# Editing an antibody Fv against a metal ABC transporter substrate-binding protein

The target was the metal ABC transporter substrate-binding protein of Cellulomonas carbonis.

Target sequence, possibly a single domain: MAVDPVTGVLHLTGELDAESGPTLLSDLVRHAVEARDVVVDASGLTFVDHTAVQALLHARRAAEAAGGGLVVVGASDVLTWLAHECGAGDLLGTE

Starting Fv, numbered sequentially along each chain: VH: EVQLVESGGGLVQPGGSLRLSCATSGYTFSSYIIHWMRQAPGKGLEWVAGISTRSGRTSHNQRFMDRFTISVDKSTSTAYMQMNSLRAEDTAVYYCARQVVLRVDEVVVTTDVWGQGTLVTVSS VL: DIQMTQSPSSLSASVGDRVTITCRASQDILNVLNWYQQKPGKAPKLLIYYTSNLQSGVPSRFSGSGSGTDYTLTISSLQPEDFATYYCQQDFSDPWTFGQGTKVEIK

Predicted complex (target, then binder):
């Protein structure tokens, strides 16, 4: 996970699994809370499933608790499909 | 000094309705999420619903969403839960709690302050 | 829904004993797991959040660990004031779900 120092966009890479997932999610939540209005670039996620959607929704709730919000850009076709299947299409930004 | 106080509980017949209130003080109401939980006598805890006090976005346990609705009134710093079509199995203590970001090196979103609860008894 | 199963349902222990309570989730919850203490007639009190972080004011004899689906609350040296029921809870995914509780009785 990397933050673009110019735009503030949070770039995710890899996958959310049992070994790396907790750390990735914790870092995402920390950043979402500190930034308040977060744009997450999901184009670097190499494998996504329903757990990935749940993790992004959890992070969005954290941003909202801090008084901000979270949107996802660069979602793969798979992530886009999963978000809509979960009723979470509003996670997805236009760019 | 942060306080949440539930009220509106009482005895109601099956099929009846109640509106619970969660009055909050000691913190900025519009910056948090309020959750409702319940606990039947001698039983465990169950999450009912949550509402963002800023956006009004709600989330509901599907078990209750057609009978229980939640709302907020920012002007009075109060959250509400309207309970309709009550059944004997809805007898419980109902708690409200705020969801807060706990600011340490590891930031998590969880409920840190709960109200004292209000008892709802559904009995014929 | 994610089911949370606690073990044991109840236990009795002496002051000074090490007590371990386990919690199993029906799917991976990425360490988004909290522990609550509840005393009779009182609201639940947050002890531990995100698996292992102690809430402010909670004694250091409480600790949490785990990953994936398996999580543990440990009380390293049980004190008389620790008589209570303990709940695990996941807030990774809606609906939030709690374990059935573990009642700790002091001999």
């Amino acid at each position: 996970m990397a933050v673009d120092p110019v735009t503030g966009v949070l770039h995710l890479t890899g996958e959310l699994d049992a070994e790396s997932g907790p750390t990735l999610l914790s870092d995402l939540v920390r950043h979402a809370v500190e930034a308040r209005d977060v744009v997450v670039d999901a184009s670097g996620l190499t494998f996504v499933d329903h757990t990935a959607v749940q993790a992004l929704l959890h992070a969005r709730r954290a941003a909202e608790a801090a008084g901000g919000g979270l949107v996802v850009v660069g979602a793969s076709d798979v992530l886009t499909w999963l978000a809509h299947e979960c009723g979470a299409g509003d996670l997805l930004g236009t760019e | 000094e942060v306080q949440l106080v539930e009220s509106g509980g009482g005895l109601v017949q099956p099929g009846g309705s109640l509106r619970l209130s969660c009055a909050t003080s000691g913190y900025t109401f519009s910056s948090y999420i309020i959750h409702w939980m319940r606990q039947a006598p001698g039983k465990g805890l169950e999450w009912v619903a949550g509402i963002s006090t800023r956006s009004g976005r709600t989330s509901h346990n599907q078990r209750f969403m057609d009978r229980f609705t939640i709302s907020v009134d920012k002007s009075t710093s109060t959250a509400y839960m309207q309970m309709n079509s009550l059944r004997a199995e809805d007898t419980a203590v109902y708690y409200c709690a705020r969801q807060v970001v706990l600011r340490v090196d590891e930031v998590v979103v969880t409920t840190d302050v709960w109200g004292q609860g209000t008892l709802v008894t559904v009995s014929s | 829904d994610i089911q949370m199963t606690q073990s044991p349902s109840s236990l009795s222990a002496s002051v000074g004993d090490r007590v371990t309570i386990t919690c199993r989730a029906s799917q991976d919850i990425l360490n988004v797991l909290n522990w609550y203490q509840q005393k009779p007639g009182k609201a639940p009190k947050l002890l531990i959040y995100y698996t292992s972080n102690l809430q402010s004011g909670v004694p250091s004899r409480f600790s949490g660990s785990g990953s994936g689906t398996d999580y543990t609350l440990t009380i390293s040296s049980l004190q008389p004031e620790d008589f209570a029921t303990y709940y695990c809870q996941q807030d990774f995914s809606d609906p939030w779900t709690f374990g059935q509780g573990t009642k700790v009785e002091i001999k």

All structures and binding effects described here were computed rather than measured.

## Design 1

With VH Gln99Glu, VH Val100Thr and VL Asn31Lys, predicted binding was stronger than for the starting Fv. In CDR-H3, VH Glu99 kept glutamine's packing against target Arg61 and added a salt bridge. VL Asp91 and VL Trp96 also engaged that arginine, while VH Ser59 lost its hydrogen bond to it.

VH position 100 still had no steady contact, and VL position 31 still lay against target Pro22. Charge pairing therefore seemed the likeliest cause, though it was not isolated. This design became the template, the running best on which further edits were made.

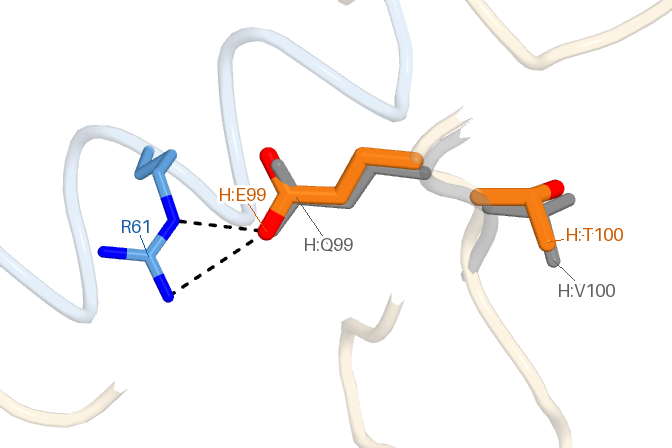
VH Gln99Glu and Val100Thr with target Arg61, showing old side chains in gray, new ones in orange and the target in blue. Here and below, any dashes link polar atoms that lie close in one sampled model; only those that persist from model to model count as bonds in the text.

## Design 2

VH Val107Tyr with VL Ser93His ranked worse than the template. The tyrosine kept valine's contacts with target Arg30 and Val33 and reached Glu34. In CDR-L3, however, histidine lost serine's hydrogen bond to target Gln54. The bonds from VL Gln27 to target Gln54 and from VL Asp91 to target His58 also disappeared, perhaps outweighing the extra packing.

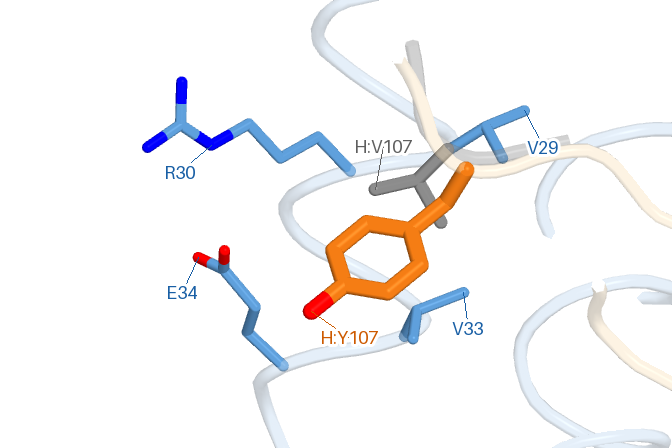
VH Val107Tyr with target Val29, Arg30, Val33 and Glu34.

## Design 3

The predicted effect of VH Glu99Gln, Glu106Asn and Val109Tyr was strongly negative. No reliable complex emerged, leaving only the old contacts as clues. VH Glu99 had paired with target Arg61, VH Glu106 had grazed target Ser26, and VH Val109 had rested on target Ala62. Losing the salt bridge or crowding the helix with a ring could each have contributed.

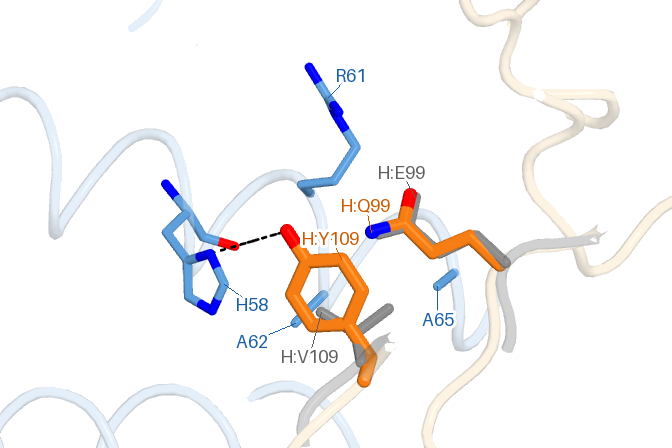
VH Val109Tyr and Glu99Gln with target His58, Arg61, Ala62 and Ala65.

## Design 4

Carrying VH Ser55Gly and VL Leu30His, the Fv was predicted to bind much more weakly. The CDR-L1 leucine had covered target Gly21, Leu25 and Thr51, a largely nonpolar patch that the more polar histidine failed to hold. The serine had only brushed target Glu64, and glycine made no lasting contact. CDR-H3 also lost its packing on target Arg30 and Val33.

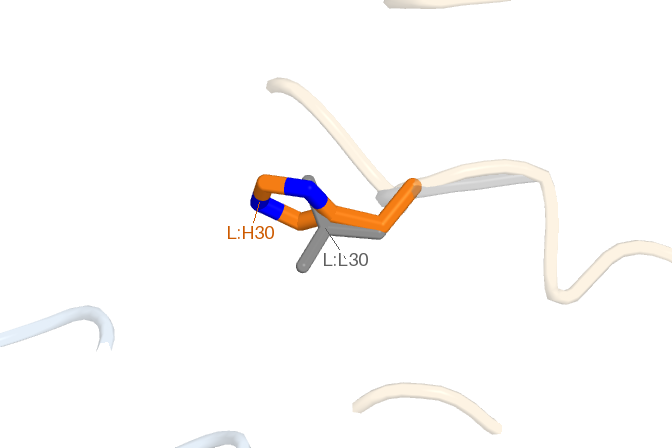
VL Leu30His, with the old binder laid onto the new pose and no target residue close enough to draw.

## Design 5

Together, VH Ser55Ala, VL Leu30Ile and VL Asp91Gly were expected to hurt. Isoleucine still covered the leucine's patch, and alanine gave up only a faint touch on target Glu64. VL Gly91 kept a backbone hydrogen bond to target Arg61 but lost the salt bridge and the bond to target His58, plausibly the main cost.

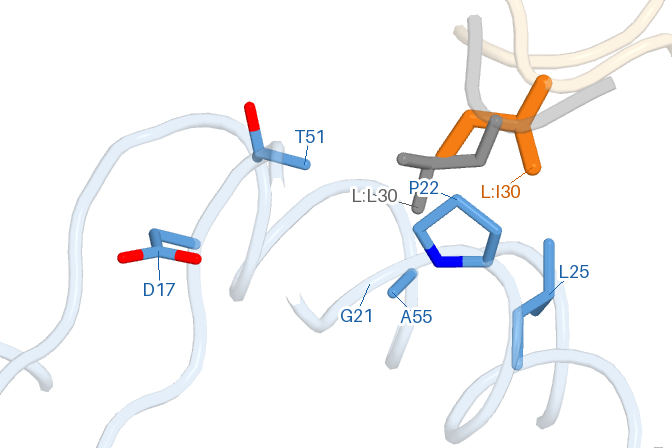
VL Leu30Ile with target Asp17, Gly21, Pro22, Leu25, Thr51 and Ala55.

## Design 6

VH Ile33Asn with VH Thr110Leu ranked better and became the template. The CDR-H1 isoleucine had packed against target Arg61, Glu64 and Ala65, whereas asparagine only skimmed the latter two. Leucine just reached target Arg61, where threonine had made no steady contact.

Elsewhere, VH Arg103, Val107 and Val109 gained packing on target Val33, Val29 and Arg61, respectively. CDR-H3 may have settled closer, but neither edit could be credited alone.

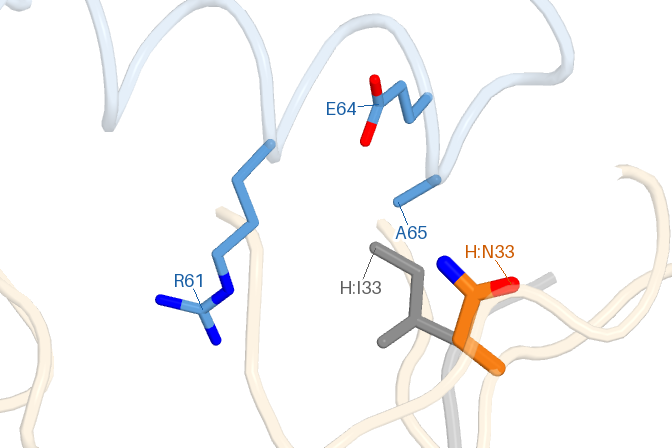
VH Ile33Asn with target Arg61, Glu64 and Ala65.

## Design 7

Three reversions, VH Asn33Ile, VH Glu99Gln and VL Lys31Asn, made predicted binding weaker. Isoleucine regained packing on target Arg61 and Ala65, and asparagine met target Pro22. Glutamine could not keep the salt bridge to target Arg61, and a new one from VL Asp94 apparently did not compensate.

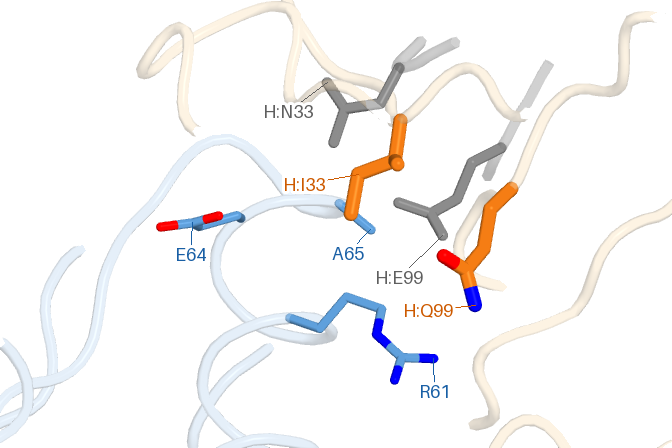
VH Asn33Ile and Glu99Gln with target Arg61, Glu64 and Ala65.

## Design 8

Combining VH Arg57Lys, VL Tyr50Phe and VL Asp91Asn ranked far worse and left the binding geometry uncertain. The CDR-H2 arginine had formed salt bridges with target Glu64 and Asp90, and lysine kept its charge but not its broad guanidinium group. Asparagine removed a charge facing target Arg61. The tyrosine had only grazed target Pro22 and Ser26, making it a less likely cause.

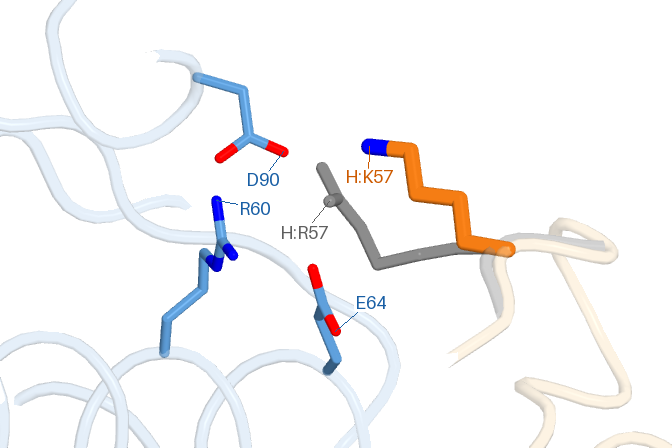
VH Arg57Lys laid onto the earlier design's pose, with target Arg60, Glu64 and Asp90.

## Design 9

Predicted binding was far weaker after VH Arg57Glu and Leu110Lys, and the Fv could not be placed reliably. In the template's geometry, glutamate would face target Glu64 and Asp90, the arginine's former partners. Lysine would sit near target Arg61, which leucine had lightly touched. Repulsion was plausible at both sites.

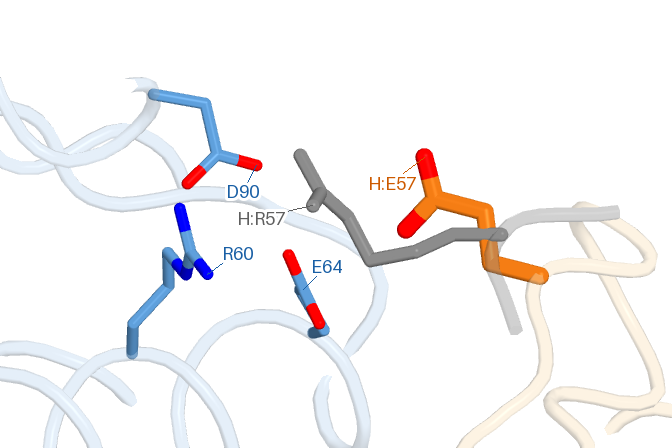
VH Arg57Glu with target Arg60, Glu64 and Asp90.

## Design 10

VH Arg54Tyr, VH Val109Trp and VL Leu30Trp were expected to hurt greatly. The arginine had lain against target Gly67, the valine against target Arg61 and Ala62, and the leucine on the patch around target Leu25. Large rings may not have fitted these close contacts, but there was no dependable complex to check.

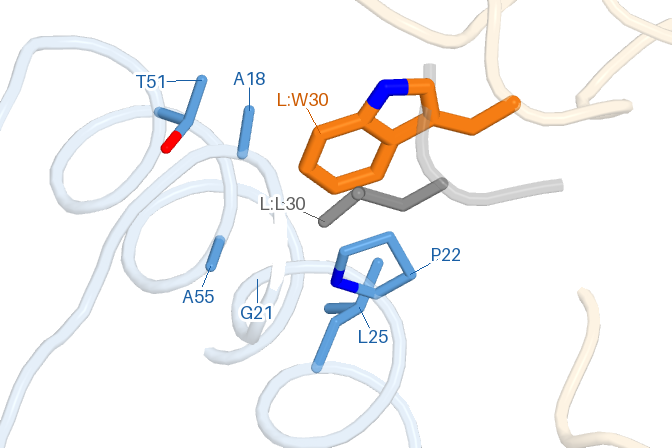
VL Leu30Trp with target Ala18, Gly21, Pro22, Leu25, Thr51 and Ala55.

## Design 11

VH Arg57His plus VL Asp91Asn had a strongly negative predicted effect, with no trustworthy bound structure. A shorter, mostly neutral histidine would struggle to replace arginine's salt bridges to target Glu64 and Asp90. Asparagine likewise lacked the charge that had paired with target Arg61. Their separate costs remained unknown.

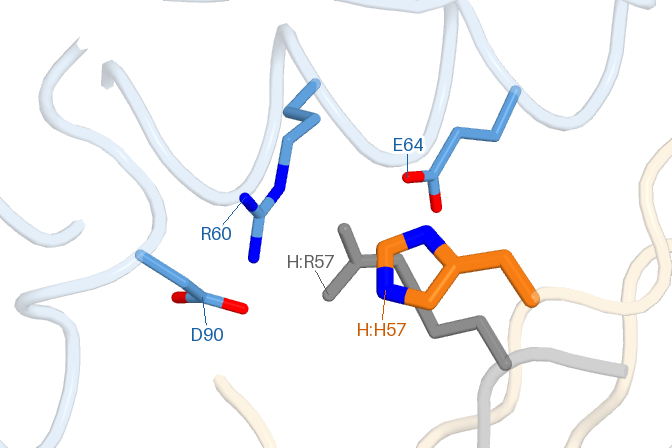
VH Arg57His with target Arg60, Glu64 and Asp90.

## Design 12

With VH Arg103Ile and VL Gln27Ser, the design ranked far worse. Isoleucine scarcely reached target Val33, where arginine had packed. Serine lost glutamine's hydrogen bond to target Gln54, and the bond from VL Ser93 went too. Both replacements may have been too short, despite a new backbone hydrogen bond from VH Asp105 to target Arg30.

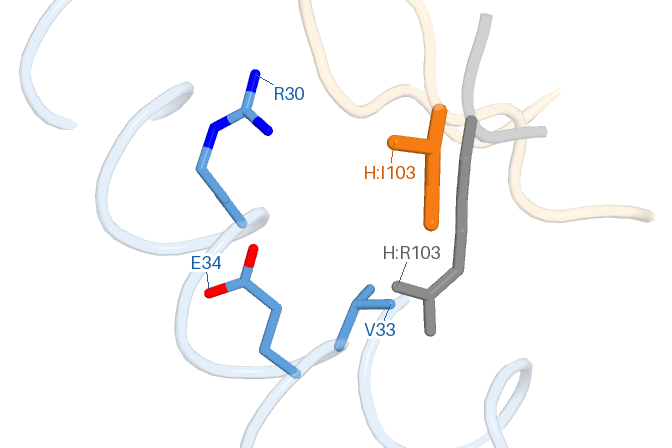
VH Arg103Ile with target Arg30, Val33 and Glu34.

## Design 13

An Fv bearing VH Val109Phe, VL Ser93Leu and VL Trp96Leu was predicted to bind much more weakly. Its placement was unresolved, but the valine and tryptophan had both packed against target Arg61, so reshaping them may have disturbed that site. VL Leu93 also lacked a hydroxyl to offer target Gln54.

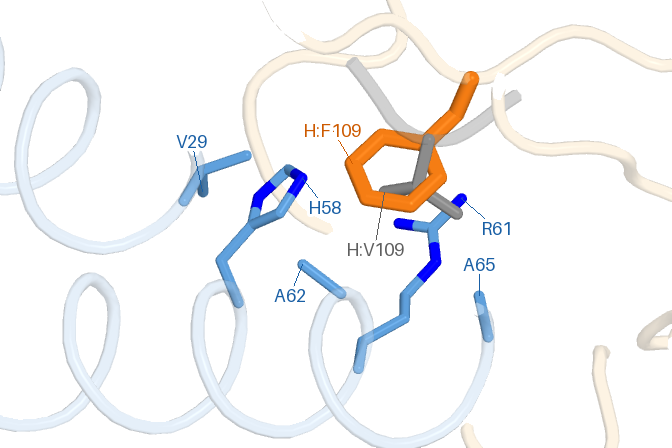
VH Val109Phe with target Val29, His58, Arg61, Ala62 and Ala65.

## Design 14

VH Asn33Tyr, Val107Ile and Val109Ile left predicted binding far weaker. Tyrosine replaced asparagine's light touch with packing on target Arg61 and Glu64 and a hydrogen bond to the latter. VH Ile109 added target His58, while VH Ile107 lost target Val29. These contacts did not explain so large a drop.

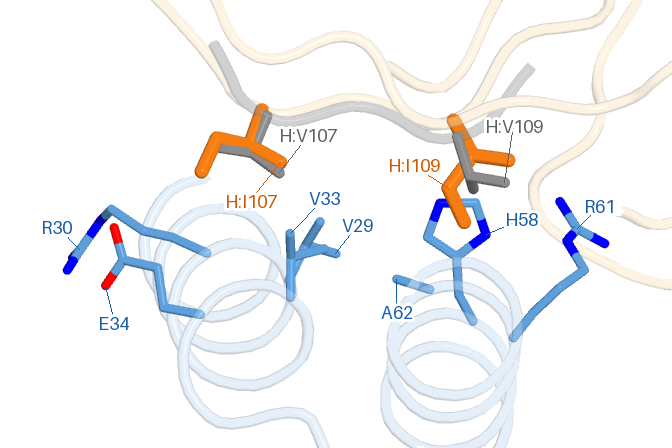
VH Val107Ile and Val109Ile with target residues including Val29, Arg30, Val33, His58, Arg61 and Ala62.

## Design 15

VH Asp112Ile and VL Ser52His were expected to help, and both entered the template. Neither position contacted the target steadily before or after, so any benefit was presumably indirect. VH Asn33 gained a hydrogen bond to the backbone of target Arg61 and packing on target Ala65, and VH Ser52 bonded to target Glu64. Some CDR-H3 packing on target Val29, Arg30 and Val33 was lost.

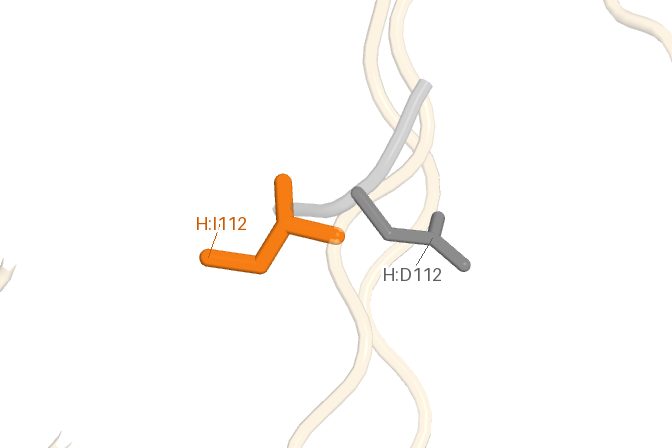
VH Asp112Ile, with no target residue near enough to draw.

## Design 16

For VL Leu30Phe and Ser93Arg, the predicted effect was negative. Phenylalanine spread onto target Asp17, Ala18 and Ala55 but lost leucine's contact with target Leu25. Arginine lay against target Gln54 without serine's hydrogen bond. The wider footprint apparently did not repay those losses.

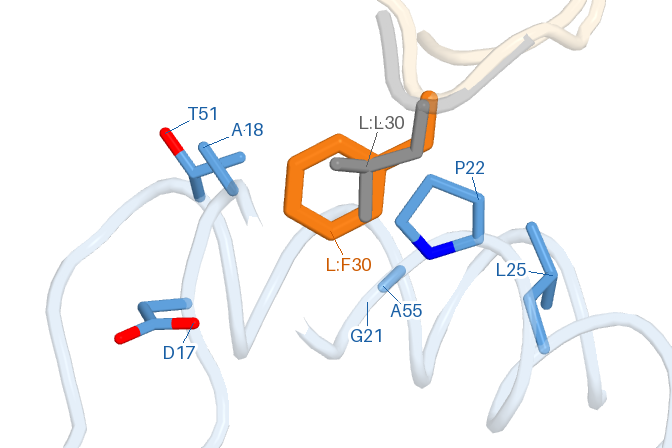
VL Leu30Phe with target Asp17, Ala18, Gly21, Pro22, Leu25, Thr51 and Ala55.

## The final Fv and what the predictions favored

Design 15 was the best overall and ranked far better than the start. It carried VH Ile33Asn, Gln99Glu, Val100Thr, Thr110Leu and Asp112Ile, with VL Asn31Lys and Ser52His.

Final sequence: VH: EVQLVESGGGLVQPGGSLRLSCATSGYTFSSYNIHWMRQAPGKGLEWVAGISTRSGRTSHNQRFMDRFTISVDKSTSTAYMQMNSLRAEDTAVYYCARETVLRVDEVVVLTIVWGQGTLVTVSS VL: DIQMTQSPSSLSASVGDRVTITCRASQDILKVLNWYQQKPGKAPKLLIYYTHNLQSGVPSRFSGSGSGTDYTLTISSLQPEDFATYYCQQDFSDPWTFGQGTKVEIK

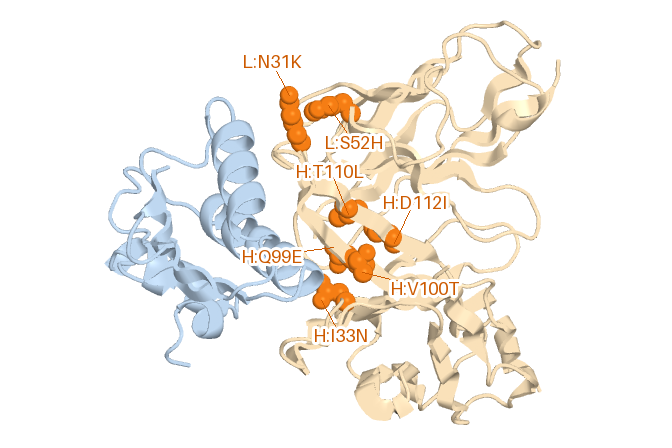
The whole final complex, with the target pale blue, the binder pale orange and side chains that differ from the start as orange spheres.

The predictions favored complementary charges along the target helix bearing Arg61 and Glu64. In the confidently modelled final interface, VH Glu99 and VL Asp91 paired with target Arg61, with VL Trp96 packed alongside. VH Arg57 bridged target Glu64 and Asp90, and the small, polar VH Asn33 bonded to the helix backbone.

Nearby, the preferred arrangement had a leucine at VL position 30 on the patch around target Leu25, with VL Phe92 sharing that surface. VL Gln27 and Ser93 supplied hydrogen bonds to target Gln54.

Designs ranked worse when they removed those charges or hydrogen bonds, replaced VL Leu30, or enlarged VH Val109. Because edits always came in groups, these preferences were inferences, but they pointed toward keeping polar partners matched and avoiding bulk added merely for more contact.